# Tuning an antibody against filamentous hemagglutinin

The target, from Xanthomonas filamentous hemagglutinin: MPTARFVQGVIAGADVGITAGNLLNQGRISGTGAVSLEARNDLLNQGQIQGRDVALVAGNNLVSEASM

The starting antibody Fv: VH: EVQLVESGPALVKPTQTLTLTCSFSGFSLSTSNIHVSWIRQPPGKALEWLALILNGGGWYYITYSSSLKTRLTISKDTSKSQVVLTMTNMDPVDTATYYCARVRWTGRMSDSPLELWGRGTLVTVSS VL: QPVLTQPPSASGTPGQRVTISCSGSSSNIGRKYVSWYQQVPGTAPKLLIYGNSNRPSGVPDRFSGSKSATSASLAISGLQSEDEADYYCAAWDNSLTNTLVFGGGTKLTVL

The predicted pose of the binder on its target:
């Protein structure tokens, strides 16, 4: 069963890794280094993602409505 | 006029690594997002998709052909406004015209067509 | 099998309407958008249809695309001699990993 991850606030760190079945970002995900977001199915970004190296992975669809 | 140009060797020996470069001309590359796919076509045969890189100006997404993924690497060189494909362990069956194409990013990967193709470069693999 | 199936050939006479089918599965056409490419022999492919039915700028409205269930169709009305080319459908497929797949191509002859 895929799990879902919904980010509405702030996730910050040096390196940030998030893995989920489906990933929805409406908040801010910020790393001073690497940011890696991996969705087994859908990755939907409606918020901000910042980092020196930002890698996205989606097993079905990647949707970006705003600047990442 | 916007153009993509593939460059690389015309002749490669079996077992060697092929390196192909996709360069862009006819528009400003300094701030443009670069979304590129590589496709090949053996003489007289169908199109075969190889790899894709989406670059959203602060993030990237990369995917490869399932059957060829262990031999392929796609990367970008932002300083040169180029996308590079490498393919290891070349074999005569890999003889094909290799195309790079610009991907139209619609905001959704599942609807990301290949909107502009280079004219292709023929790579012959022979001893 | 994730491969999209097209008839290997099609034909028509000038002025007729011709359709080219593309059969897939739920892992591709059933859930993903279809694009179509035209390749005149000796040249690079050119985008003809995207998003199942959208035409990019410069593509005449006599080209149209549609999709039903796991199949897609390209229609060419008012067939012209310059339409003689190979036509490929394509769609994303996630049966294994997320990859783009092409159909085998259809050679259209204008008689």
């Amino acid at each position: 069963m895929p799990t879902a991850r919904f980010v509405q606030g702030v996730i910050a760190g040096a390196d940030v890794g998030i893995t989920a079945g489906n990933l929805l970002n409406q908040g801010r995900i910020s790393g001073t280094g690497a940011v890696s977001l991996e969705a087994r199915n859908d990755l939907l970004n409606q918020g901000q993602i910042q980092g020196r190296d930002v890698a996205l992975v989606a097993g079905n669809n990647l949707v970006s409505e705003a600047s990442m | 006029e916007v153009q993509l140009v593939e460059s690389g060797p015309a002749l490669v020996k079996p077992t060697q690594t092929l390196t192909l470069t996709c360069s862009f001309s006819g528009f400003s590359l300094s701030t443009s997002n670069i979304h590129v796919s590589w496709i090949r076509q053996p003489p007289g045969k169908a199109l075969e998709w190889l790899a894709l890189i989406l670059n959203g100006g602060g993030w990237y997404y990369i995917t490869y052909s399932s059957s060829l993924k262990t031999r392929l690497t796609i990367s970008k060189d932002t300083s040169k406004s180029q996308v590079v494909l490498t393919m290891t362990n070349m074999d005569p069956v890999d003889t094909a015209t290799y195309y790079c194409a610009r991907v139209r990013w619609t905001g959704r990967m599942s609807d990301s067509p290949l909107e502009l193709w280079g004219r292709g470069t023929l790579v012959t693999v022979s001893s | 099998q994730p491969v999209l199936t097209q008839p290997p050939s099609a034909s028509g006479t000038p002025g007729q309407r011709v359709t080219i089918s593309c059969s897939g599965s739920s892992s591709n056409i059933g859930r993903k958008y279809v694009s179509w490419y035209q390749q005149v022999p000796g040249t690079a492919p050119k985008l003809l249809i995207y998003g199942n039915s959208n035409r990019p700028s410069g593509v005449p409205d006599r080209f149209s695309g549609s999709k039903s269930a796991t199949s897609a169709s390209l229609a060419i009305s008012g067939l012209q001699s310059e339409d003689e080319a190979d036509y490929y459908c394509a769609a994303w497929d996630n049966s294994l990993t997320n990859t783009l797949v092409f159909g085998g191509g259809t050679k259209l002859t204008v008689l």

HC and LC mark the antibody's heavy and light chains, each numbered sequentially. The site centers on two target strands, D53 to A58 and N61 to S64, joined by a turn at G59 and N60. CDR-H2 pairs with the first strand, CDR-H3 pairs with the second, and the light chain meets the turn.

All structures and binding effects here are computed, and none has been tested experimentally. Each mutant is built from the best design so far, called the reference, and compared with it.

## HC G58K, HC Y61W and LC N94L

Problem: What follows from enlarging two CDR-H2 residues and putting leucine in CDR-L3?

Solution: Predicted affinity is much lower. In the reference, HC G58 grazes target V54, while HC Y61 rests against target V57, A58 and L62 and hydrogen-bonds to the A58 backbone. LC N94 bonds to target N60, which a leucine side chain cannot do. The mutant cannot be placed reliably, so its contacts are unknown.

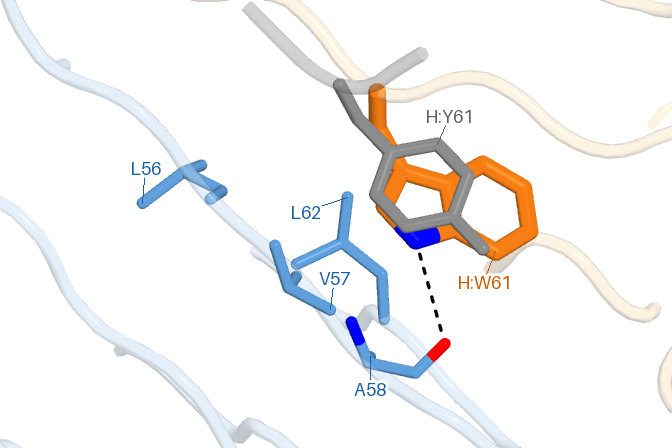
HC Y61W near target L56, V57, A58 and L62, with the old side chain gray, the new one orange and the target blue. These views use one predicted model apiece and draw its polar contacts as dashes; only those that persist from model to model count as bonds in the text.

## HC R108P and LC N98D

Problem: How do proline in CDR-H3 and aspartate in CDR-L3 fare?

Solution: They are predicted to weaken binding greatly, leaving no dependable pose. HC R108 normally lies against target V63, and LC N98 touches target G59 and bonds to the N60 backbone. Proline may distort the paired strand, while aspartate lacks asparagine's hydrogen-bond donor.

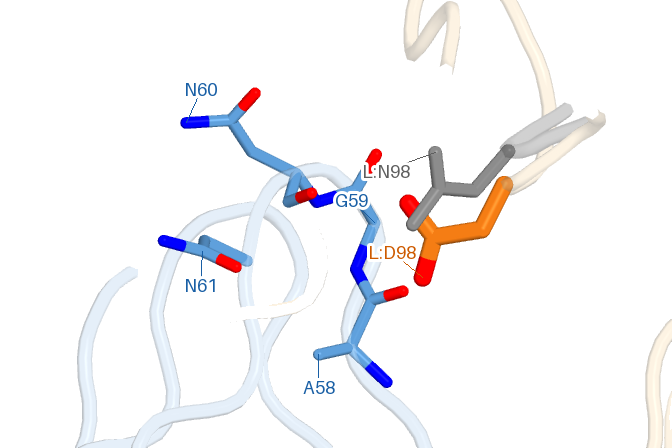
LC N98D overlaid on the reference pose, near target G59 and N60.

## HC G58V and HC R108N

Problem: What if the heavy chain takes valine at 58 and asparagine at 108?

Solution: Predicted affinity is higher, and this mutant becomes the reference. HC V58, like glycine, only brushes target V54. HC N108 trades packing against target V63 for a hydrogen bond to target N61.

Nearby, LC K32 gains a bond to the target N60 backbone, HC M109 and HC S110 each lose one to target N61, and LC N98 leaves target G59. This mixed exchange does not clearly explain the gain.

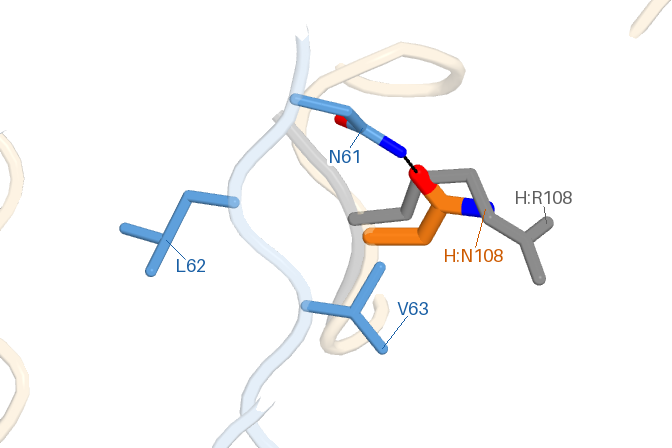
HC R108N beside target N61, L62 and V63.

## HC W105F and HC M109L

Problem: Does it matter which hydrophobic residues fill these CDR-H3 positions?

Solution: Predicted binding is reduced. HC L109 keeps methionine's packing and backbone bond with target L62, but HC F105 scarcely reaches that leucine, which tryptophan covers. The smaller ring is the likelier cause, though it is not tested alone.

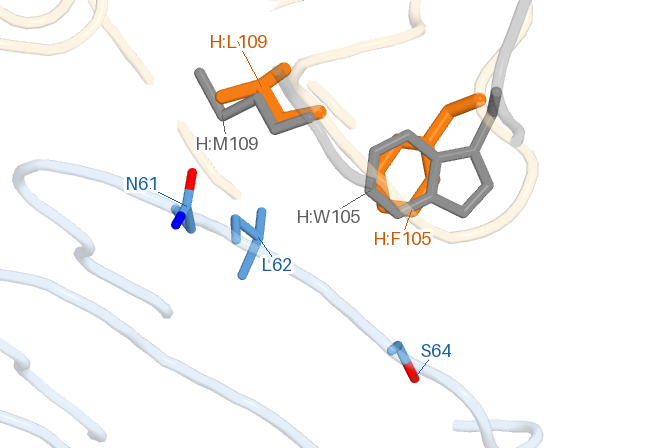
HC W105F and HC M109L with target N61, L62 and S64.

## HC Y60S and HC M109F

Problem: What happens when CDR-H2 gives up a ring and CDR-H3 acquires one?

Solution: The pair is predicted to be strongly deleterious, and no trustworthy pose emerges. HC Y60 makes backbone bonds with target V54 and L56 and lies against V54 and A55. Serine would offer less packing surface, and phenylalanine might crowd target L62.

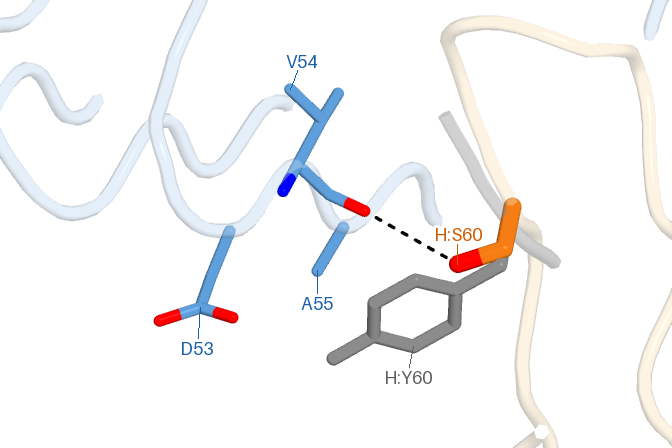
HC Y60S beside target D53, V54 and A55.

## LC N94L and LC N98V

Problem: How does CDR-L3 respond to two nonpolar substitutions?

Solution: Predicted affinity is far lower. The two asparagines hydrogen-bond to target N60, with LC N98 engaging its backbone. The mutant's placement is uncertain, but neither new side chain can make such bonds, suggesting that the turn needs polar partners.

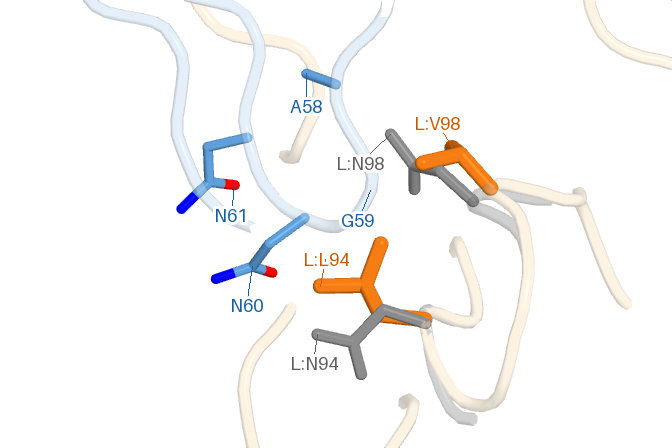
LC N94L and LC N98V around target G59, N60 and N61.

## HC Y60K and HC N108R

Problem: What do two added positive charges do?

Solution: They are predicted to weaken binding sharply. HC K60 keeps the backbone bonds to target V54 and L56 but loses tyrosine's packing against V54 and A55. HC R108 swaps the bond to target N61 for contact with target V63, and HC S110 regains a bond to N61.

HC Y61 also loses contact with target L56, and LC K32 its bond to the target N60 backbone. Since the starting design accommodates HC R108, suspicion falls more on lysine.

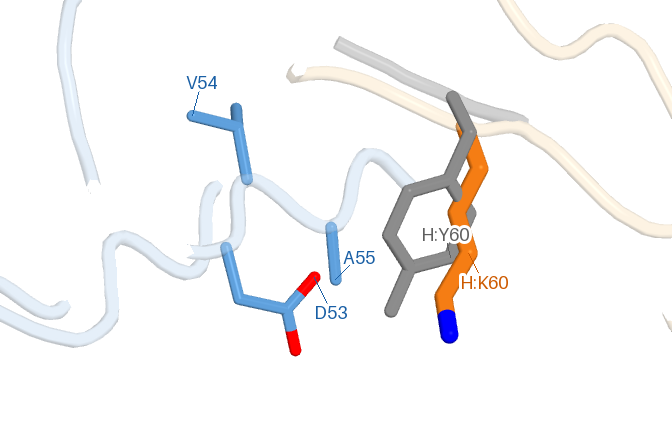
HC Y60K beside target D53, V54 and A55.

## HC Y61W, HC G107R and HC S110W

Problem: What comes of three bulkier heavy-chain residues?

Solution: Predicted binding is greatly reduced, with no reliable pose. In the reference, HC G107 and HC S110 use their backbones to bond to target S64 and N61, respectively. Added bulk could disturb this pairing, or tryptophan could fit poorly in the HC Y61 site.

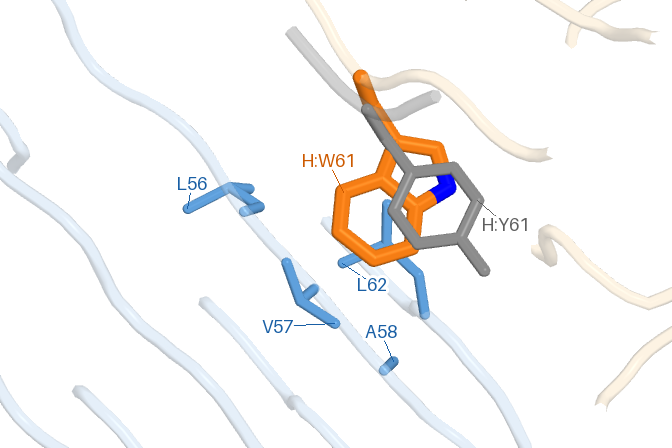
HC Y61W overlaid on the reference pose, near target L56, V57, A58 and L62.

## HC L54G, HC Y61F and HC S110D

Problem: Suppose CDR-H2 is trimmed twice and CDR-H3 gains an acid: what then?

Solution: Predicted affinity is much lower, and the complex is unresolved. Phenylalanine lacks the hydroxyl that probably links HC Y61 to the target A58 backbone. HC L54 only skims target L62, though glycine could loosen its loop. The effect of aspartate at HC 110, beside target N61, cannot be separated out.

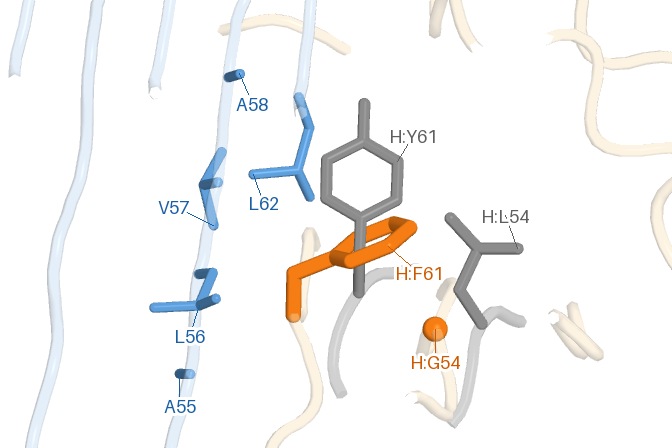
HC L54G and HC Y61F near target A55 to A58 and L62.

## HC Y60K and LC K32Y

Problem: What if CDR-H2 and CDR-L1 exchange a tyrosine and a lysine?

Solution: The exchange is predicted to be highly deleterious. LC K32 ordinarily bonds to both the side chain and backbone of target N60, which a rigid tyrosine may not manage. HC Y60K again removes the ring beside target V54 and A55. Without a credible pose, both explanations are inferences.

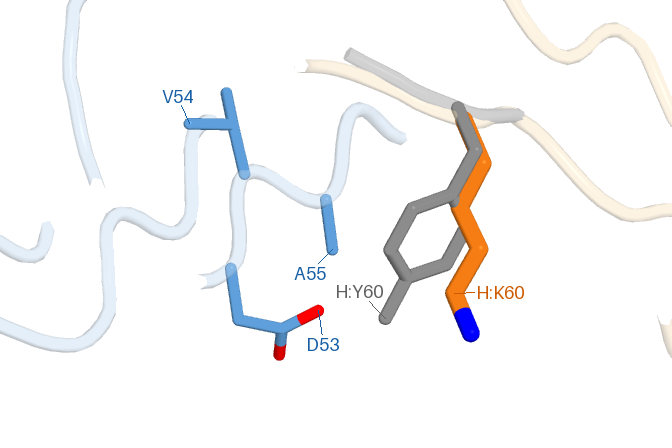
HC Y60K overlaid on the reference pose, near target D53, V54 and A55.

## HC W105Q and LC N98Y

Problem: How do glutamine in CDR-H3 and tyrosine in CDR-L3 perform?

Solution: Predicted binding is severely reduced, and the new contacts cannot be assigned. Glutamine removes the broad hydrophobic face that HC W105 presents to target L62. Tyrosine may be too large to reproduce the bond from LC N98 to the target N60 backbone.

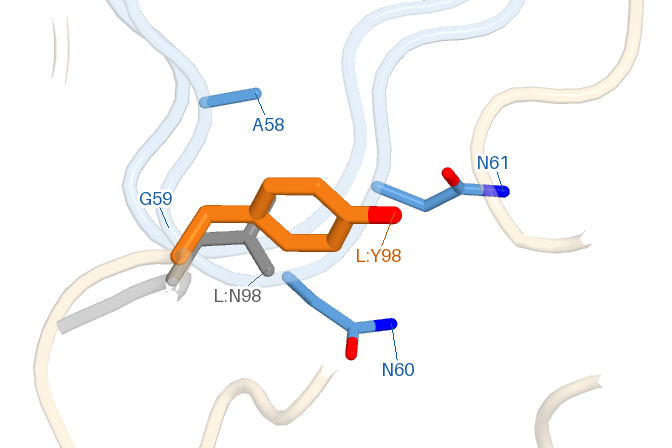
LC N98Y overlaid on the reference pose, near target G59, N60 and N61.

## LC K32H, LC N94L and LC N98Y

Problem: What results from three light-chain substitutions at once?

Solution: Together they are predicted to weaken binding greatly. All three original residues hydrogen-bond to target N60. No settled pose emerges, plausibly because histidine and tyrosine put their polar atoms at different distances and leucine's side chain has none.

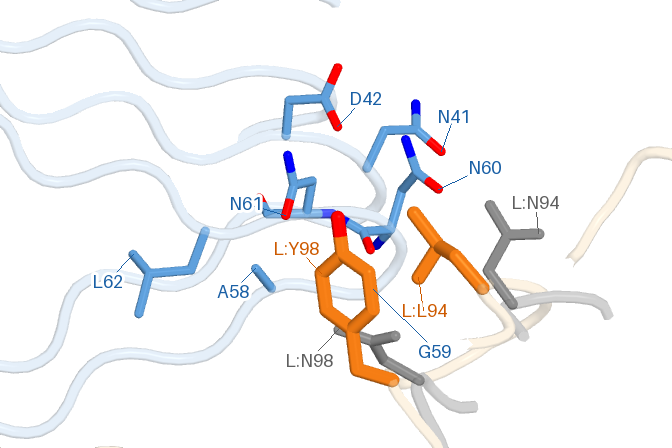
LC N94L and LC N98Y overlaid on the reference pose, near target G59, N60 and N61.

## HC Y60H and HC S112T

Problem: Where do histidine in CDR-H2 and threonine in CDR-H3 lead?

Solution: Predicted binding is improved, and both substitutions enter the reference. HC H60 preserves the backbone bonds to target V54 and L56 and still lies against A55, though no longer against V54. HC Y61 loses contact with target L56, and neither residue at HC 112 touches the target steadily. A smaller ring evidently fits, but the contacts leave the gain unexplained.

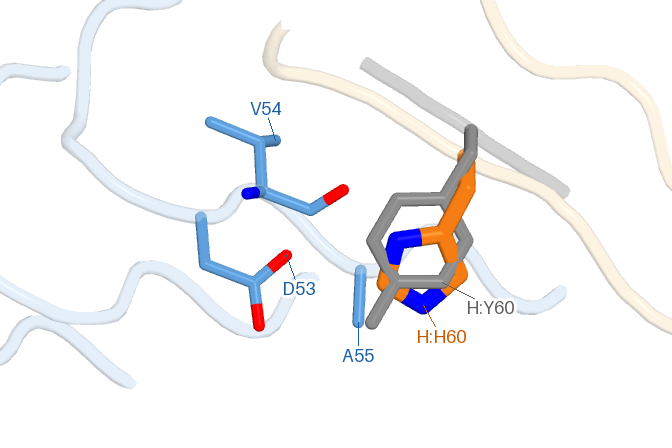
HC Y60H beside target D53, V54 and A55.

## HC V58K, HC N108R and HC S110D

Problem: What happens when three neutral residues become charged?

Solution: The combination is predicted to strengthen binding and becomes the reference. HC K58 keeps the backbone bond that valine now makes with target V54. HC R108 leaves target N61 to rest against V63. HC D110 retains serine's backbone bond to target N61 and adds packing and a side-chain bond, while HC M109 gains a backbone bond there too.

The fuller engagement of target N61 may explain the gain. Each of these residues also appears in an earlier, much poorer mutant, so a group's result need not apply to each member.

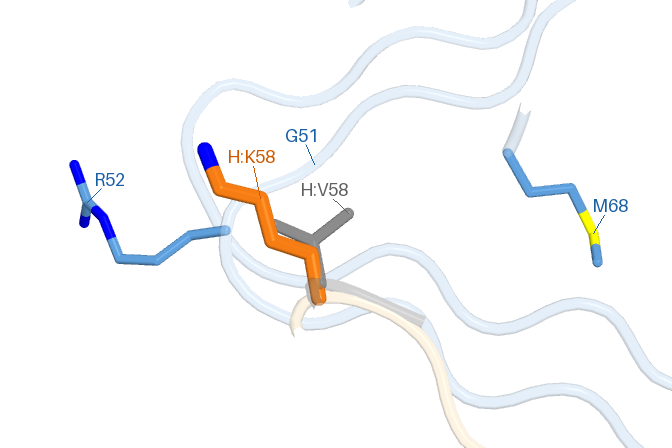
HC V58K with target G51, R52 and M68.

## HC W105G and LC N94Q

Problem: What is the effect of glycine in CDR-H3 with a longer amide in CDR-L3?

Solution: Predicted affinity is far lower, with no dependable placement. Glycine removes the side chain covering target L62. Glutamine keeps the chemistry of LC N94, but its extra length may misalign the bond to target N60.

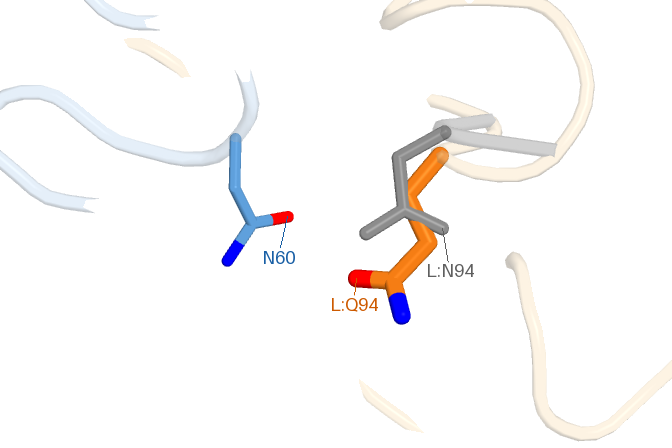
LC N94Q overlaid on the reference pose, beside target N60.

## HC Y61W and LC N98D

Problem: How do these two familiar substitutions behave together?

Solution: They are predicted to be strongly deleterious. HC Y61 and LC N98 bond to the target backbone at A58 and N60, respectively. The mutant's pose is uncertain, but tryptophan moves one potential donor and aspartate removes the other.

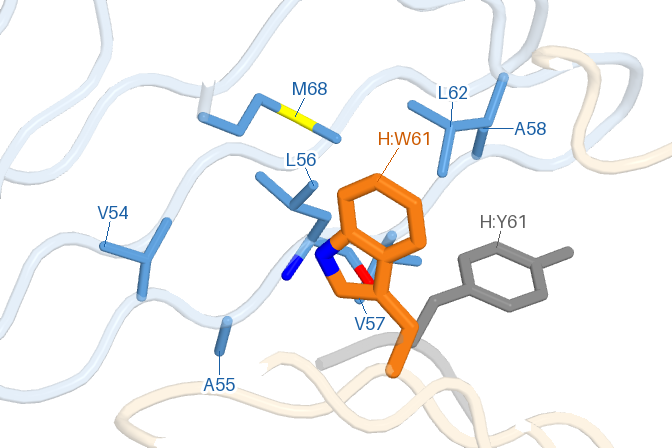
HC Y61W overlaid on the reference pose, near target V54 to A58, L62 and M68.

## HC H60M and HC Y61M

Problem: What do neighboring methionines do in CDR-H2?

Solution: Predicted binding is greatly reduced, and no reliable complex emerges. In the current reference, HC H60 hydrogen-bonds to target D53 and touches A55, while HC Y61 contacts target V57, A58 and L62. Flexible methionines probably replace neither the rings' shapes nor their polar groups.

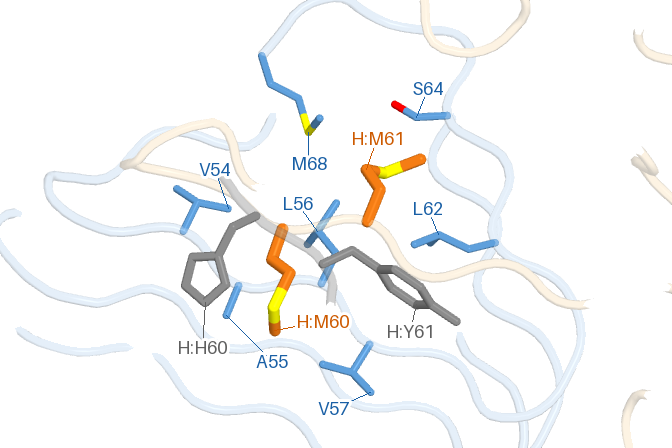
HC H60M and HC Y61M near target V54 to V57 and L62.

## HC Y61W and LC N94D

Problem: What if tryptophan at HC 61 comes with aspartate at LC 94?

Solution: Predicted affinity is much lower, so the reference stands. The substitutions may disturb tyrosine's bond to the target A58 backbone and asparagine's bond to target N60, but the model is too uncertain to show either.

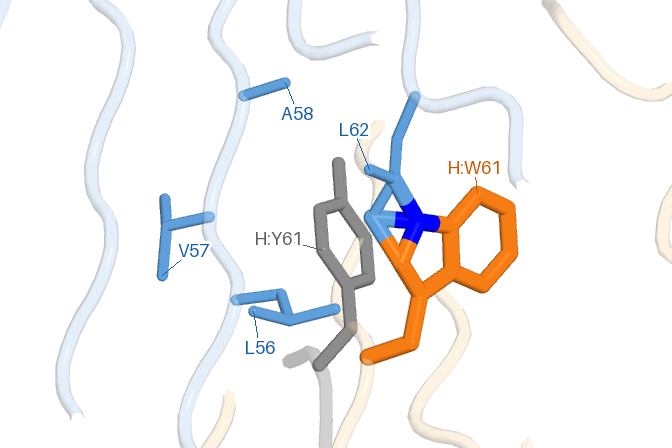
HC Y61W beside target L56, V57, A58 and L62.

## What this target wants

The best design carries HC G58K, Y60H, S110D and S112T, with HC R108 restored, and its predicted affinity is far higher than the starting design's.

Its sequence: VH: EVQLVESGPALVKPTQTLTLTCSFSGFSLSTSNIHVSWIRQPPGKALEWLALILNGGKWHYITYSSSLKTRLTISKDTSKSQVVLTMTNMDPVDTATYYCARVRWTGRMDDTPLELWGRGTLVTVSS VL: QPVLTQPPSASGTPGQRVTISCSGSSSNIGRKYVSWYQQVPGTAPKLLIYGNSNRPSGVPDRFSGSKSATSASLAISGLQSEDEADYYCAAWDNSLTNTLVFGGGTKLTVL

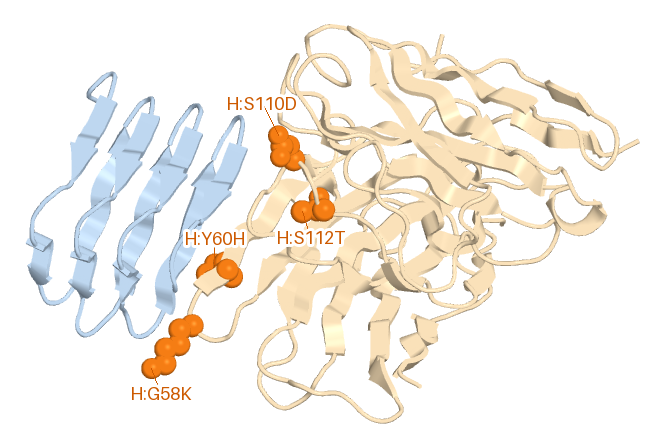
The final complex, with the target pale blue, the antibody pale orange and side chains that differ from the start as orange spheres.

The predictions favor backbone pairing with both target strands, through HC 58 and 60 on one side and HC 107 and 109 on the other. In CDR-H2, they favor a polar ring at HC 60, with histidine reaching target D53, and tyrosine at HC 61 for packing plus a bond to target A58. HC W59, never varied, covers target V54, L56 and M68.

In CDR-H3, the preferred combination places HC W105 against target L62, HC R108 against V63 and HC D110 at N61. At the turn, it keeps LC K32, N94 and N98 as hydrogen-bonding partners for target N60.

The predictions argue against shrinking HC W105, replacing HC Y61, removing the ring at HC 60, or putting nonpolar, acidic or bulkier residues around target N60. Because every mutant combines substitutions, these preferences are inferred from recurring patterns.